Q: A phenylalanine lies beside a cluster of leucines on the strands of our target, a CHAP domain-containing protein from Treponema sp. How does a nanobody meet that surface?

The target sequence is MTLIDFVNKYIKTKVDFDGHYGPQCVDLYRQYCRDVWKIPHTGAVEGAKDLVERYEGLPEEKKHLCLVKGMYSGMEGDAAVWGATKNNPYGHVAIVLARKLDCMLVFEQDGFKKDGAKLAFRSCNNVIGYLRPWPKED

The starting nanobody is QVQLVESGGGLVQPGGSLRLSCAASRSISEMVMVGWYRQAPGKERESVASHYGFGYIGYADSVKGRFTISRDNAKNTVYLQMNSLKPEDTAVYYCTTYDAESDEFSWGQGTQVTVSS

Predicted starting complex, target first:
Amino acid sequence: MTLIDFVNKYIKTKVDFDGHYGPQCVDLYRQYCRDVWKIPHTGAVEGAKDLVERYEGLPEEKKHLCLVKGMYSGMEGDAAVWGATKNNPYGHVAIVLARKLDCMLVFEQDGFKKDGAKLAFRSCNNVIGYLRPWPKED
Amino acid sequence: QVQLVESGGGLVQPGGSLRLSCAASRSISEMVMVGWYRQAPGKERESVASHYGFGYIGYADSVKGRFTISRDNAKNTVYLQMNSLKPEDTAVYYCTTYDAESDEFSWGQGTQVTVSS
Repeated sequence: MTLIDFVNKYIKTKVDFDGHYGPQCVDLYRQYCRDVWKIPHTGAVEGAKDLVERYEGLPEEKKHLCLVKGMYSGMEGDAAVWGATKNNPYGHVAIVLARKLDCMLVFEQDGFKKDGAKLAFRSCNNVIGYLRPWPKED
Repeated sequence: QVQLVESGGGLVQPGGSLRLSCAASRSISEMVMVGWYRQAPGKERESVASHYGFGYIGYADSVKGRFTISRDNAKNTVYLQMNSLKPEDTAVYYCTTYDAESDEFSWGQGTQVTVSS
């Protein structure tokens, strides 16, 4: 399915990929990996920031996904990852639809059990990396 | 609360064109998404075209290359230009907006498009 198909399927729904801890941002990311990227199993993380900070220890992510650093390097279809903040030690992950300057339109789910998957604008500030498929060979 | 009123539907022959308009009761410039959905008899409502913030536009595969969504923020109006119409495009077409602050969709009443010889 496409990114837009994914958004249309899950918007306003609570995505709880593994049935644990309720709907969080990583649950939406894992659903995206399965449905769009066709990655059925992703490594366990304690928080979204671990997708970047522990990338070398995540063989399924590393096998399928390139880690791109650079706060403003986000592209359509990326999973954007934010680092920890004072009020959120786990970080955040969201799916990028578009970026203009230092702001992104994302599809995300709040890890503090809010209204489920939604579209939002997010600053690129504190983005620690982007995950995207490796370029096709040929 | 956004009120949406669609117009421009009708009966057209296969291969024909129609332009749908959707007038909004307030500014659409800050909406995260404006778009068109359709529902054929006995089918679920499906996305046709969406115009997101930052100029990002998505189309259903079945209409890509034939339909064009646009918006005129000064007139609070969303358009759908439908070219090369096919019988399978027959449906009620709904205008929608999505407001990120309220996390709510708003829907119009719909306009019927019928493509038939």

A: All structures and binding outcomes here come from computation, with no assay behind them. Numbering is sequential along each chain. The nanobody's CDR1 and CDR2 meet that phenylalanine, target F121, and the nearby L105 and L119, while CDR3 reaches the target loop bearing I11 and K12. Every mutation is in the nanobody, and each mutant is compared with the working design, the best so far.

Q: What do G53F in CDR2 and F105W in CDR3 do?

A: They are expected to reduce affinity greatly. G53 only grazes target A98 and L105, and F105 rests against target I11 and K12. The added bulk may not fit, but the mutant has no reliable pose to show where.

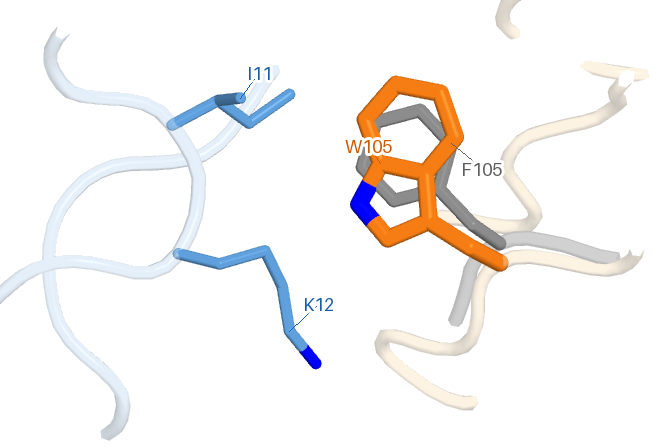
F105W laid onto the earlier pose near target I11 and K12, with the old side chain gray, the new one orange and target residues blue. Only one of the repeated predictions is pictured each time, with dashes for its possible hydrogen bonds; the text follows the consensus of the predictions, so the two can differ.

Q: And G53I with D103Y, in CDR3?

A: This mutant is a poorer predicted binder. I53 reaches target F121, and binder Y98 gains a hydrogen bond to the backbone of target L119. Y103 still touches target K118, but loses the aspartate's salt bridge and backbone hydrogen bond to target K12, which may outweigh those gains.

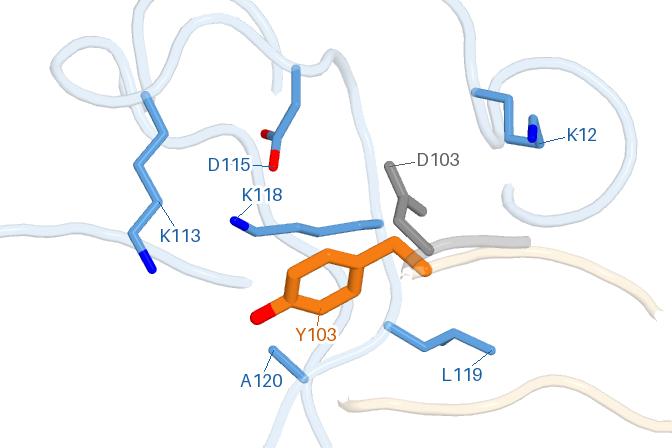
D103Y with target K12, D115 and K118.

Q: What about A100P and E104Q, both in CDR3?

A: They are expected to hurt badly. A100 only brushes target L119, and E104 target K12. Proline could distort the loop, but without a dependable pose the cause stays open.

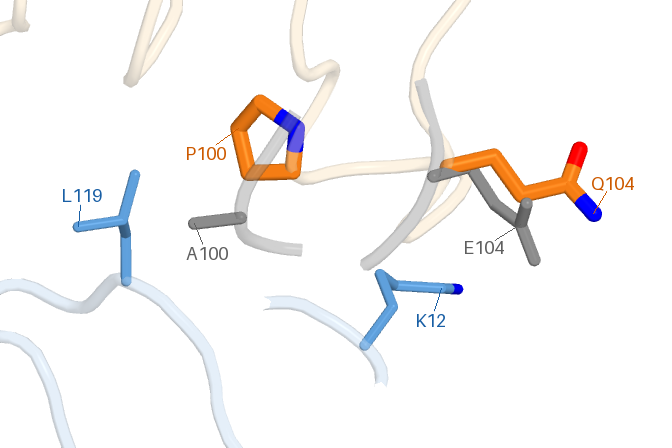
A100P and E104Q laid onto the earlier pose, with target K12 and L119.

Q: How do G53A and Y56L fare together in CDR2?

A: This is expected to be a much stronger binder, and it becomes the working design. The new methyl of A53 meets target F121. L56 keeps the tyrosine's contacts with target I4 and L97 while giving up its hydrogen bond to target E76, and binder Y98 gains one to the backbone of target L119. Compact nonpolar side chains may suit this oily surface, though the credit cannot be divided.

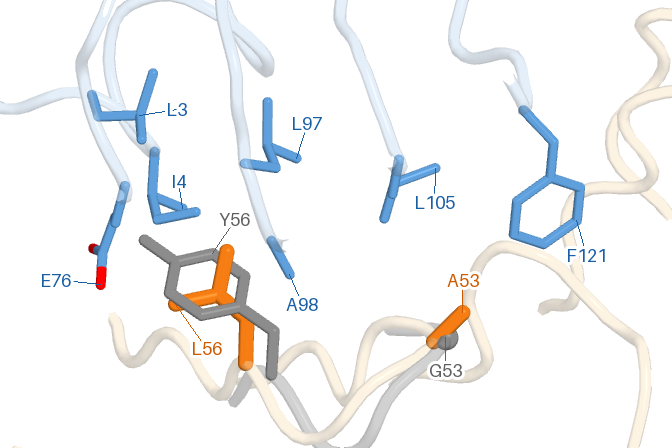
Y56L and G53A with target I4, E76, L97 and F121.

Q: What follows from Y52T in CDR2 with D103Q?

A: A large drop in affinity is expected. Y52 spans target I4, L97, L105 and L119, and the short threonine reaches only L105. Q103 stays against target K118 but loses both bonds to target K12. Both patches probably suffer, even though binder L56 now touches target E76.

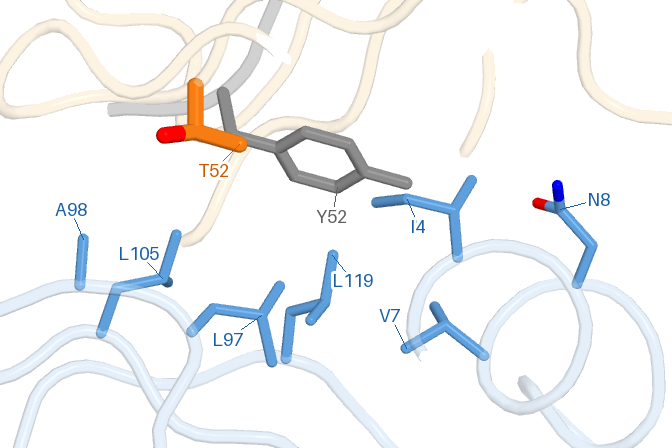
Y52T with target I4, L97, L105 and L119.

Q: And Y52R with F105S?

A: That makes a far poorer predicted binder. R52 keeps target I4, forms a salt bridge with target E76 and bonds to the backbone of target L97, but no longer packs on the leucines. S105 leaves target I11 and hardly reaches K12. The nanobody seems to shift, gaining framework contacts while its L56 loses target I4 and L97. The new polar bonds apparently cannot replace the nonpolar packing.

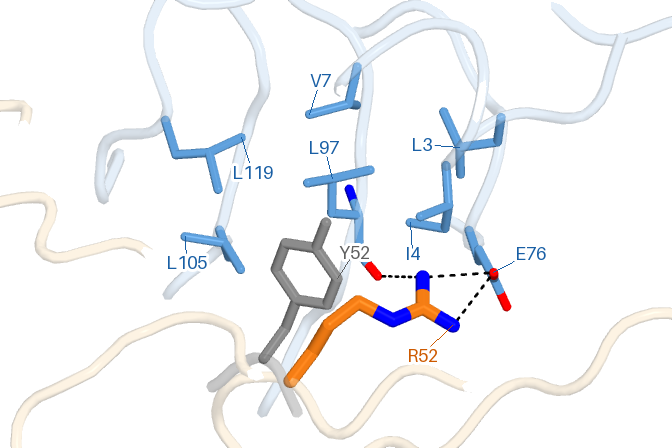
Y52R with target I4, E76, L97 and L105.

Q: What about M31F in CDR1 and D99S in CDR3?

A: They are expected to enhance affinity, and both join the working design. Neither position touches the target steadily, before or after, so the effect may be indirect. Binder D103 moves its salt bridge from target K12 to K118, binder E104 pairs with K12, and binder Y98 trades its hydrogen bond to target L119 for contact with K12.

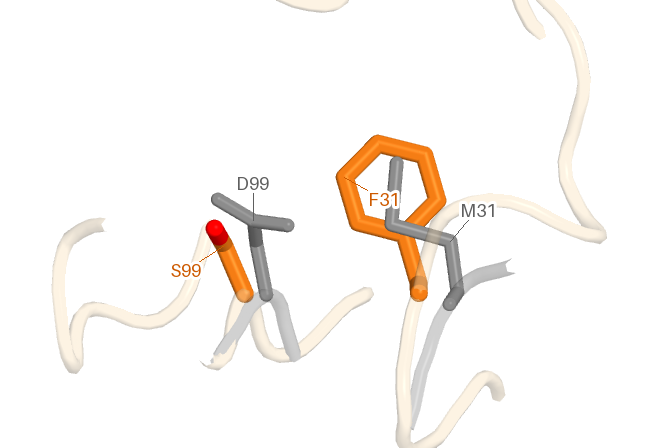
M31F and D99S, with no target residue close enough to draw.

Q: What does F54L do alone, in CDR2?

A: It is expected to hurt. The ring of F54 lies across target A98, R99, K100, C103, M104, L105 and F121. Leucine lets go of R99, C103 and L105, and binder D103 loses its salt bridge to target K118. A broad, flat ring probably covers these strands better than a branched chain.

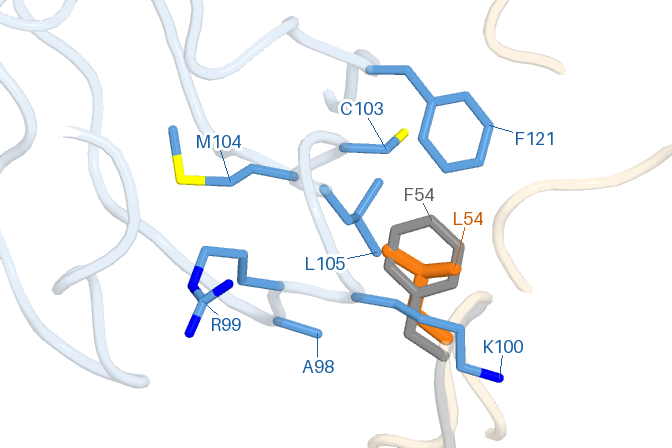
F54L with target R99, C103, L105 and F121.

Q: And V32A alone, in CDR1?

A: The mutant is a better predicted binder and becomes the working design. Alanine keeps target L119 and F121 while releasing L105. Binder A100 now packs against F121, so the smaller side chain may let CDR3 settle closer. Binder D103 returns its salt bridge from target K118 to K12, and binder Y98 leaves K12.

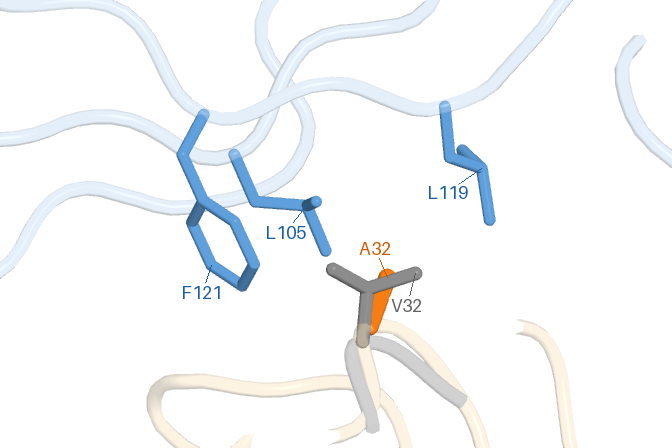
V32A with target L105, L119 and F121.

Q: How about Y52Q with L56Y, which restores that tyrosine?

A: Affinity is expected to fall sharply. Y52 and L56 both cover target I4 and L97, so this changes two neighbors on one nonpolar patch. Polar glutamine may suit it poorly, but no trustworthy pose emerges to check that.

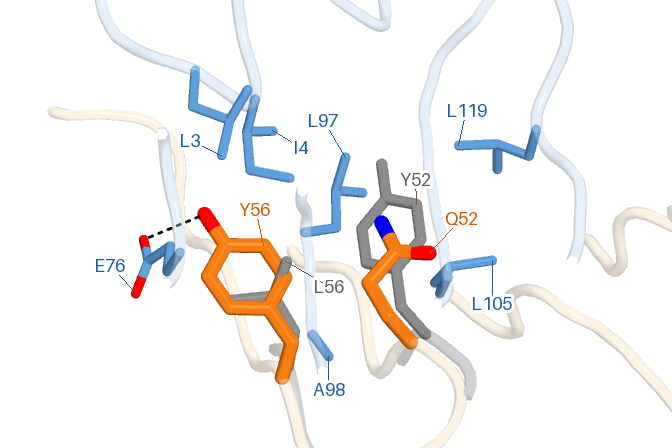
Y52Q and L56Y with target I4, E76, L97 and L105.

Q: What happens with Y98W and F105L in CDR3?

A: This is expected to be a much weaker binder. W98 keeps the tyrosine's contacts with target I11 and L119, adds K12 and K118, and bonds to the L119 backbone. However, the leucine at 105 has no steady contact where phenylalanine covered target I11 and K12, and binder D103 swaps target K12 for K118. Losing that ring may cost more than tryptophan adds.

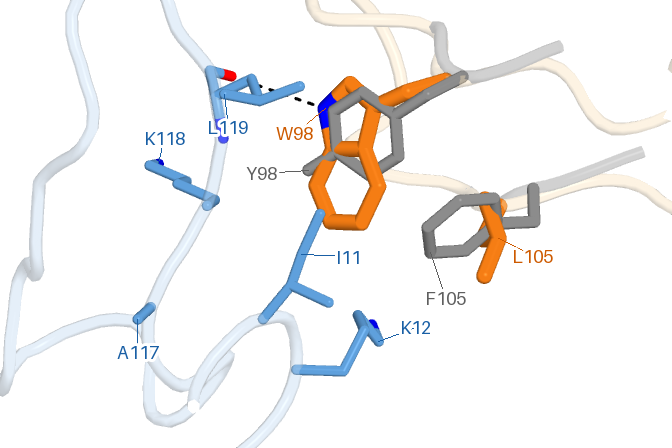
Y98W and F105L with target I11, K12, K118 and L119.

Q: And F31Y?

A: Predicted affinity is essentially unchanged, so F31 stays. Phenylalanine only skims target F121 and tyrosine makes no lasting contact, so the added hydroxyl seems to have little to act on.

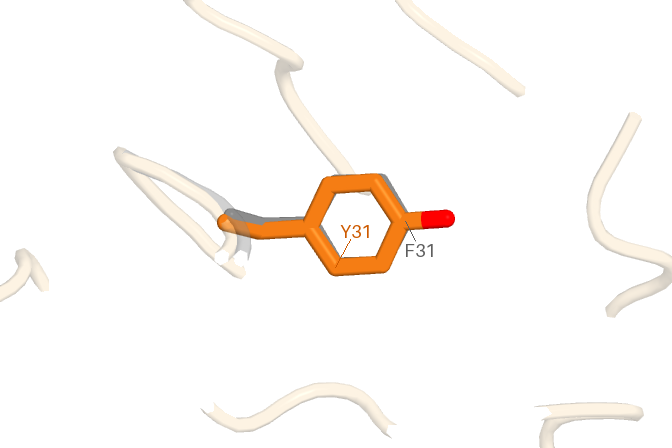
F31Y, with no target residue close enough to draw.

Q: What about Y52R with A53G?

A: They are expected to hurt greatly. The pair removes the ring over the target's leucines and the methyl against target F121. Lost packing is a plausible cause, but the mutant's pose is too uncertain to read.

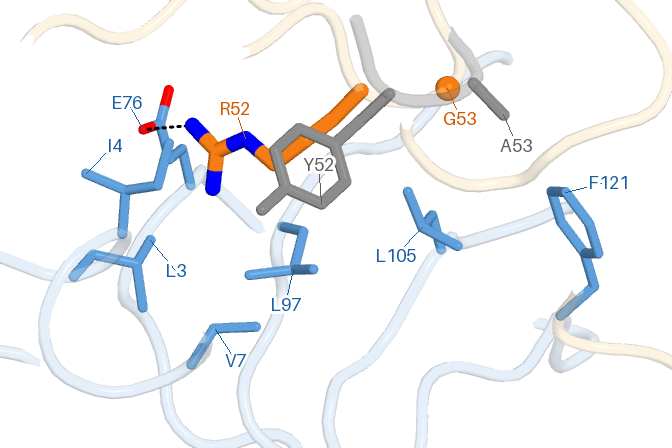
Y52R and A53G with target I4, L97, L105 and F121.

Q: How do E30Y and A32Q fare in CDR1?

A: They are expected to reduce affinity. Position 30 stays at the fringe of target F121. Q32 adds target L105 and A120 to the alanine's contacts, but binder A100 loses F121 and binder D103 its salt bridge with target K12. A longer side chain at 32 may push CDR3 away.

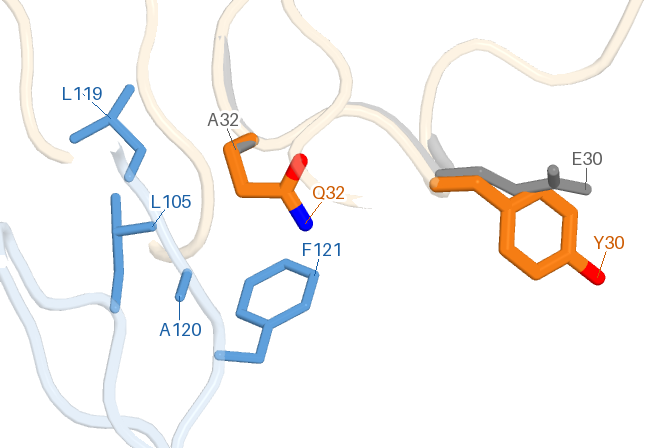
A32Q and E30Y with target L105, L119, A120 and F121.

Q: And F31M with Y52W?

A: This mutant is a far poorer predicted binder. M31 grazes target F121 as phenylalanine does, and W52 keeps all the tyrosine's packing while adding target V7. The contacts do not explain the loss, and either mutation could be responsible.

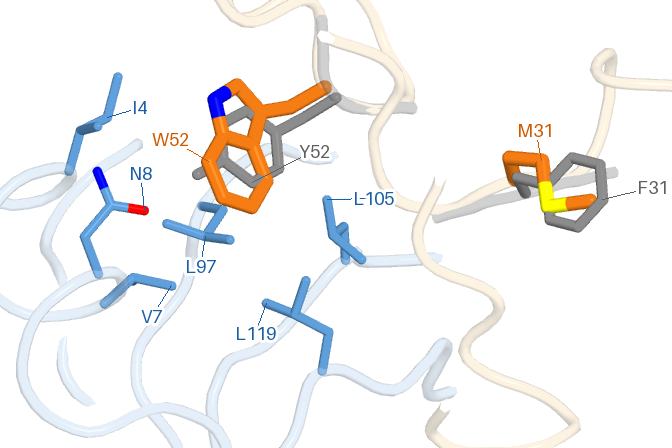
Y52W and F31M with target I4, V7, L97 and L105.

Q: What does F105D do alone?

A: It is expected to give a weaker binder. The aspartate forms a salt bridge with target K12 but abandons the ring's packing on I11 and K12, and binder D103 loses both its bonds to that lysine. The new charge seems to displace an existing partner while leaving I11 less covered.

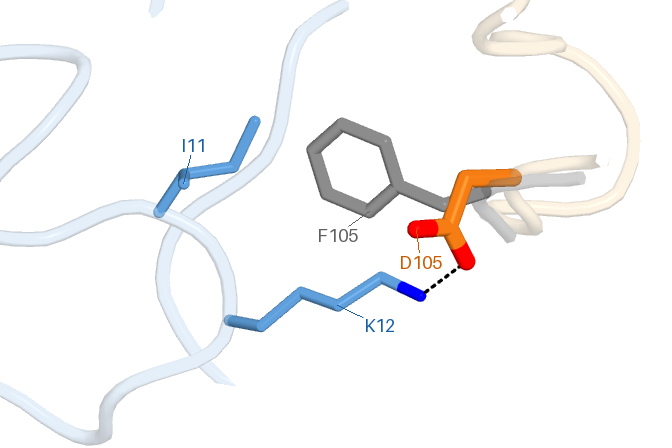
F105D with target I11 and K12.

Q: What about A32V with A53E?

A: Lower affinity is expected. V32 regains target L105, and binder A100 loses target F121, as it does with glutamine at 32. E53 touches F121 as alanine does, but puts a charge against a nonpolar ring. Both could contribute.

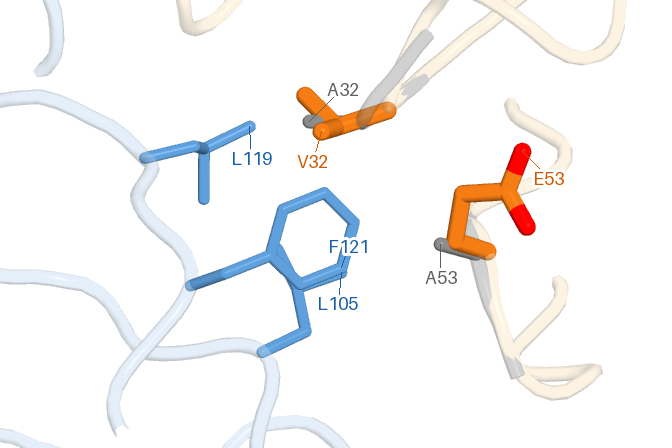
A32V and A53E with target L105, L119 and F121.

Q: And Y52I with D103Q?

A: The pair is expected to reduce affinity greatly. I52 holds target I4 and L97 but misses L105 and L119. Q103 keeps the backbone bond to target K12 and replaces a like-charge approach to target D115 with a hydrogen bond, yet loses the salt bridge. Those losses apparently outweigh new contacts from binder M33 and S47 to target L119 and N8.

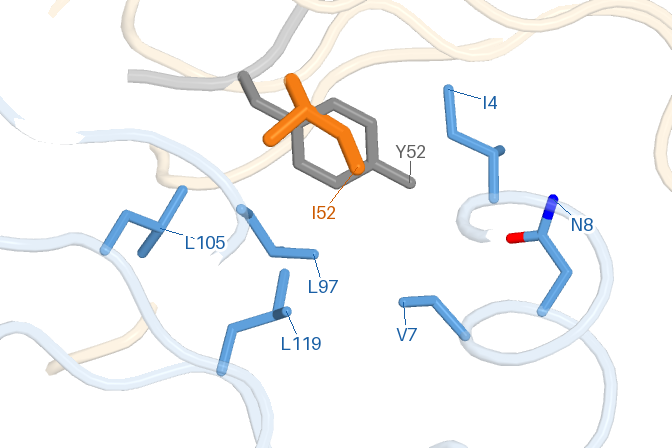
Y52I with target I4, L97, L105 and L119.

Q: Which design comes out best overall?

A: The one carrying M31F, V32A, G53A, Y56L and D99S. It is a far better predicted binder than the start, with a confidently modelled interface.

Its sequence is QVQLVESGGGLVQPGGSLRLSCAASRSISEFAMVGWYRQAPGKERESVASHYAFGLIGYADSVKGRFTISRDNAKNTVYLQMNSLKPEDTAVYYCTTYSAESDEFSWGQGTQVTVSS

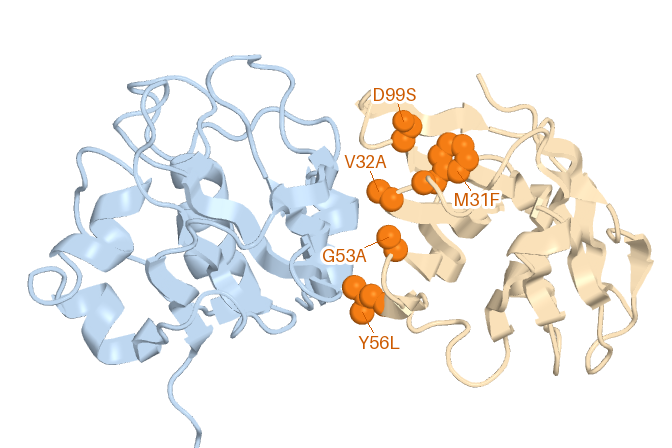
The final complex, with the target pale blue, the binder pale orange and side chains that differ from the start as orange spheres.

Q: What does this target want from a binder?

A: The predictions favor aromatic rings over its nonpolar patches: binder Y52 across target I4, L97, L105 and L119, F54 along the strands by target F121, and Y98 and F105 against target I11. Single mutations support F54 and F105. Every mutant replacing Y52 is a far poorer predicted binder, though each carries a second mutation.

Around target F121 the predictions favor small side chains, with alanine at binder 32, 53 and 100, and beside target I4 and L97 they favor leucine at 56. The evidence is cleanest for 32. At the polar edge they favor keeping binder D103 near target K12 and K118, again judging from paired mutations. Binder F31 and S99 help as a pair in the predictions, without steady contact.

The predictions argue against crowding positions 32 and 53, trading ring packing for a salt bridge, or assuming that extra contacts make a better design.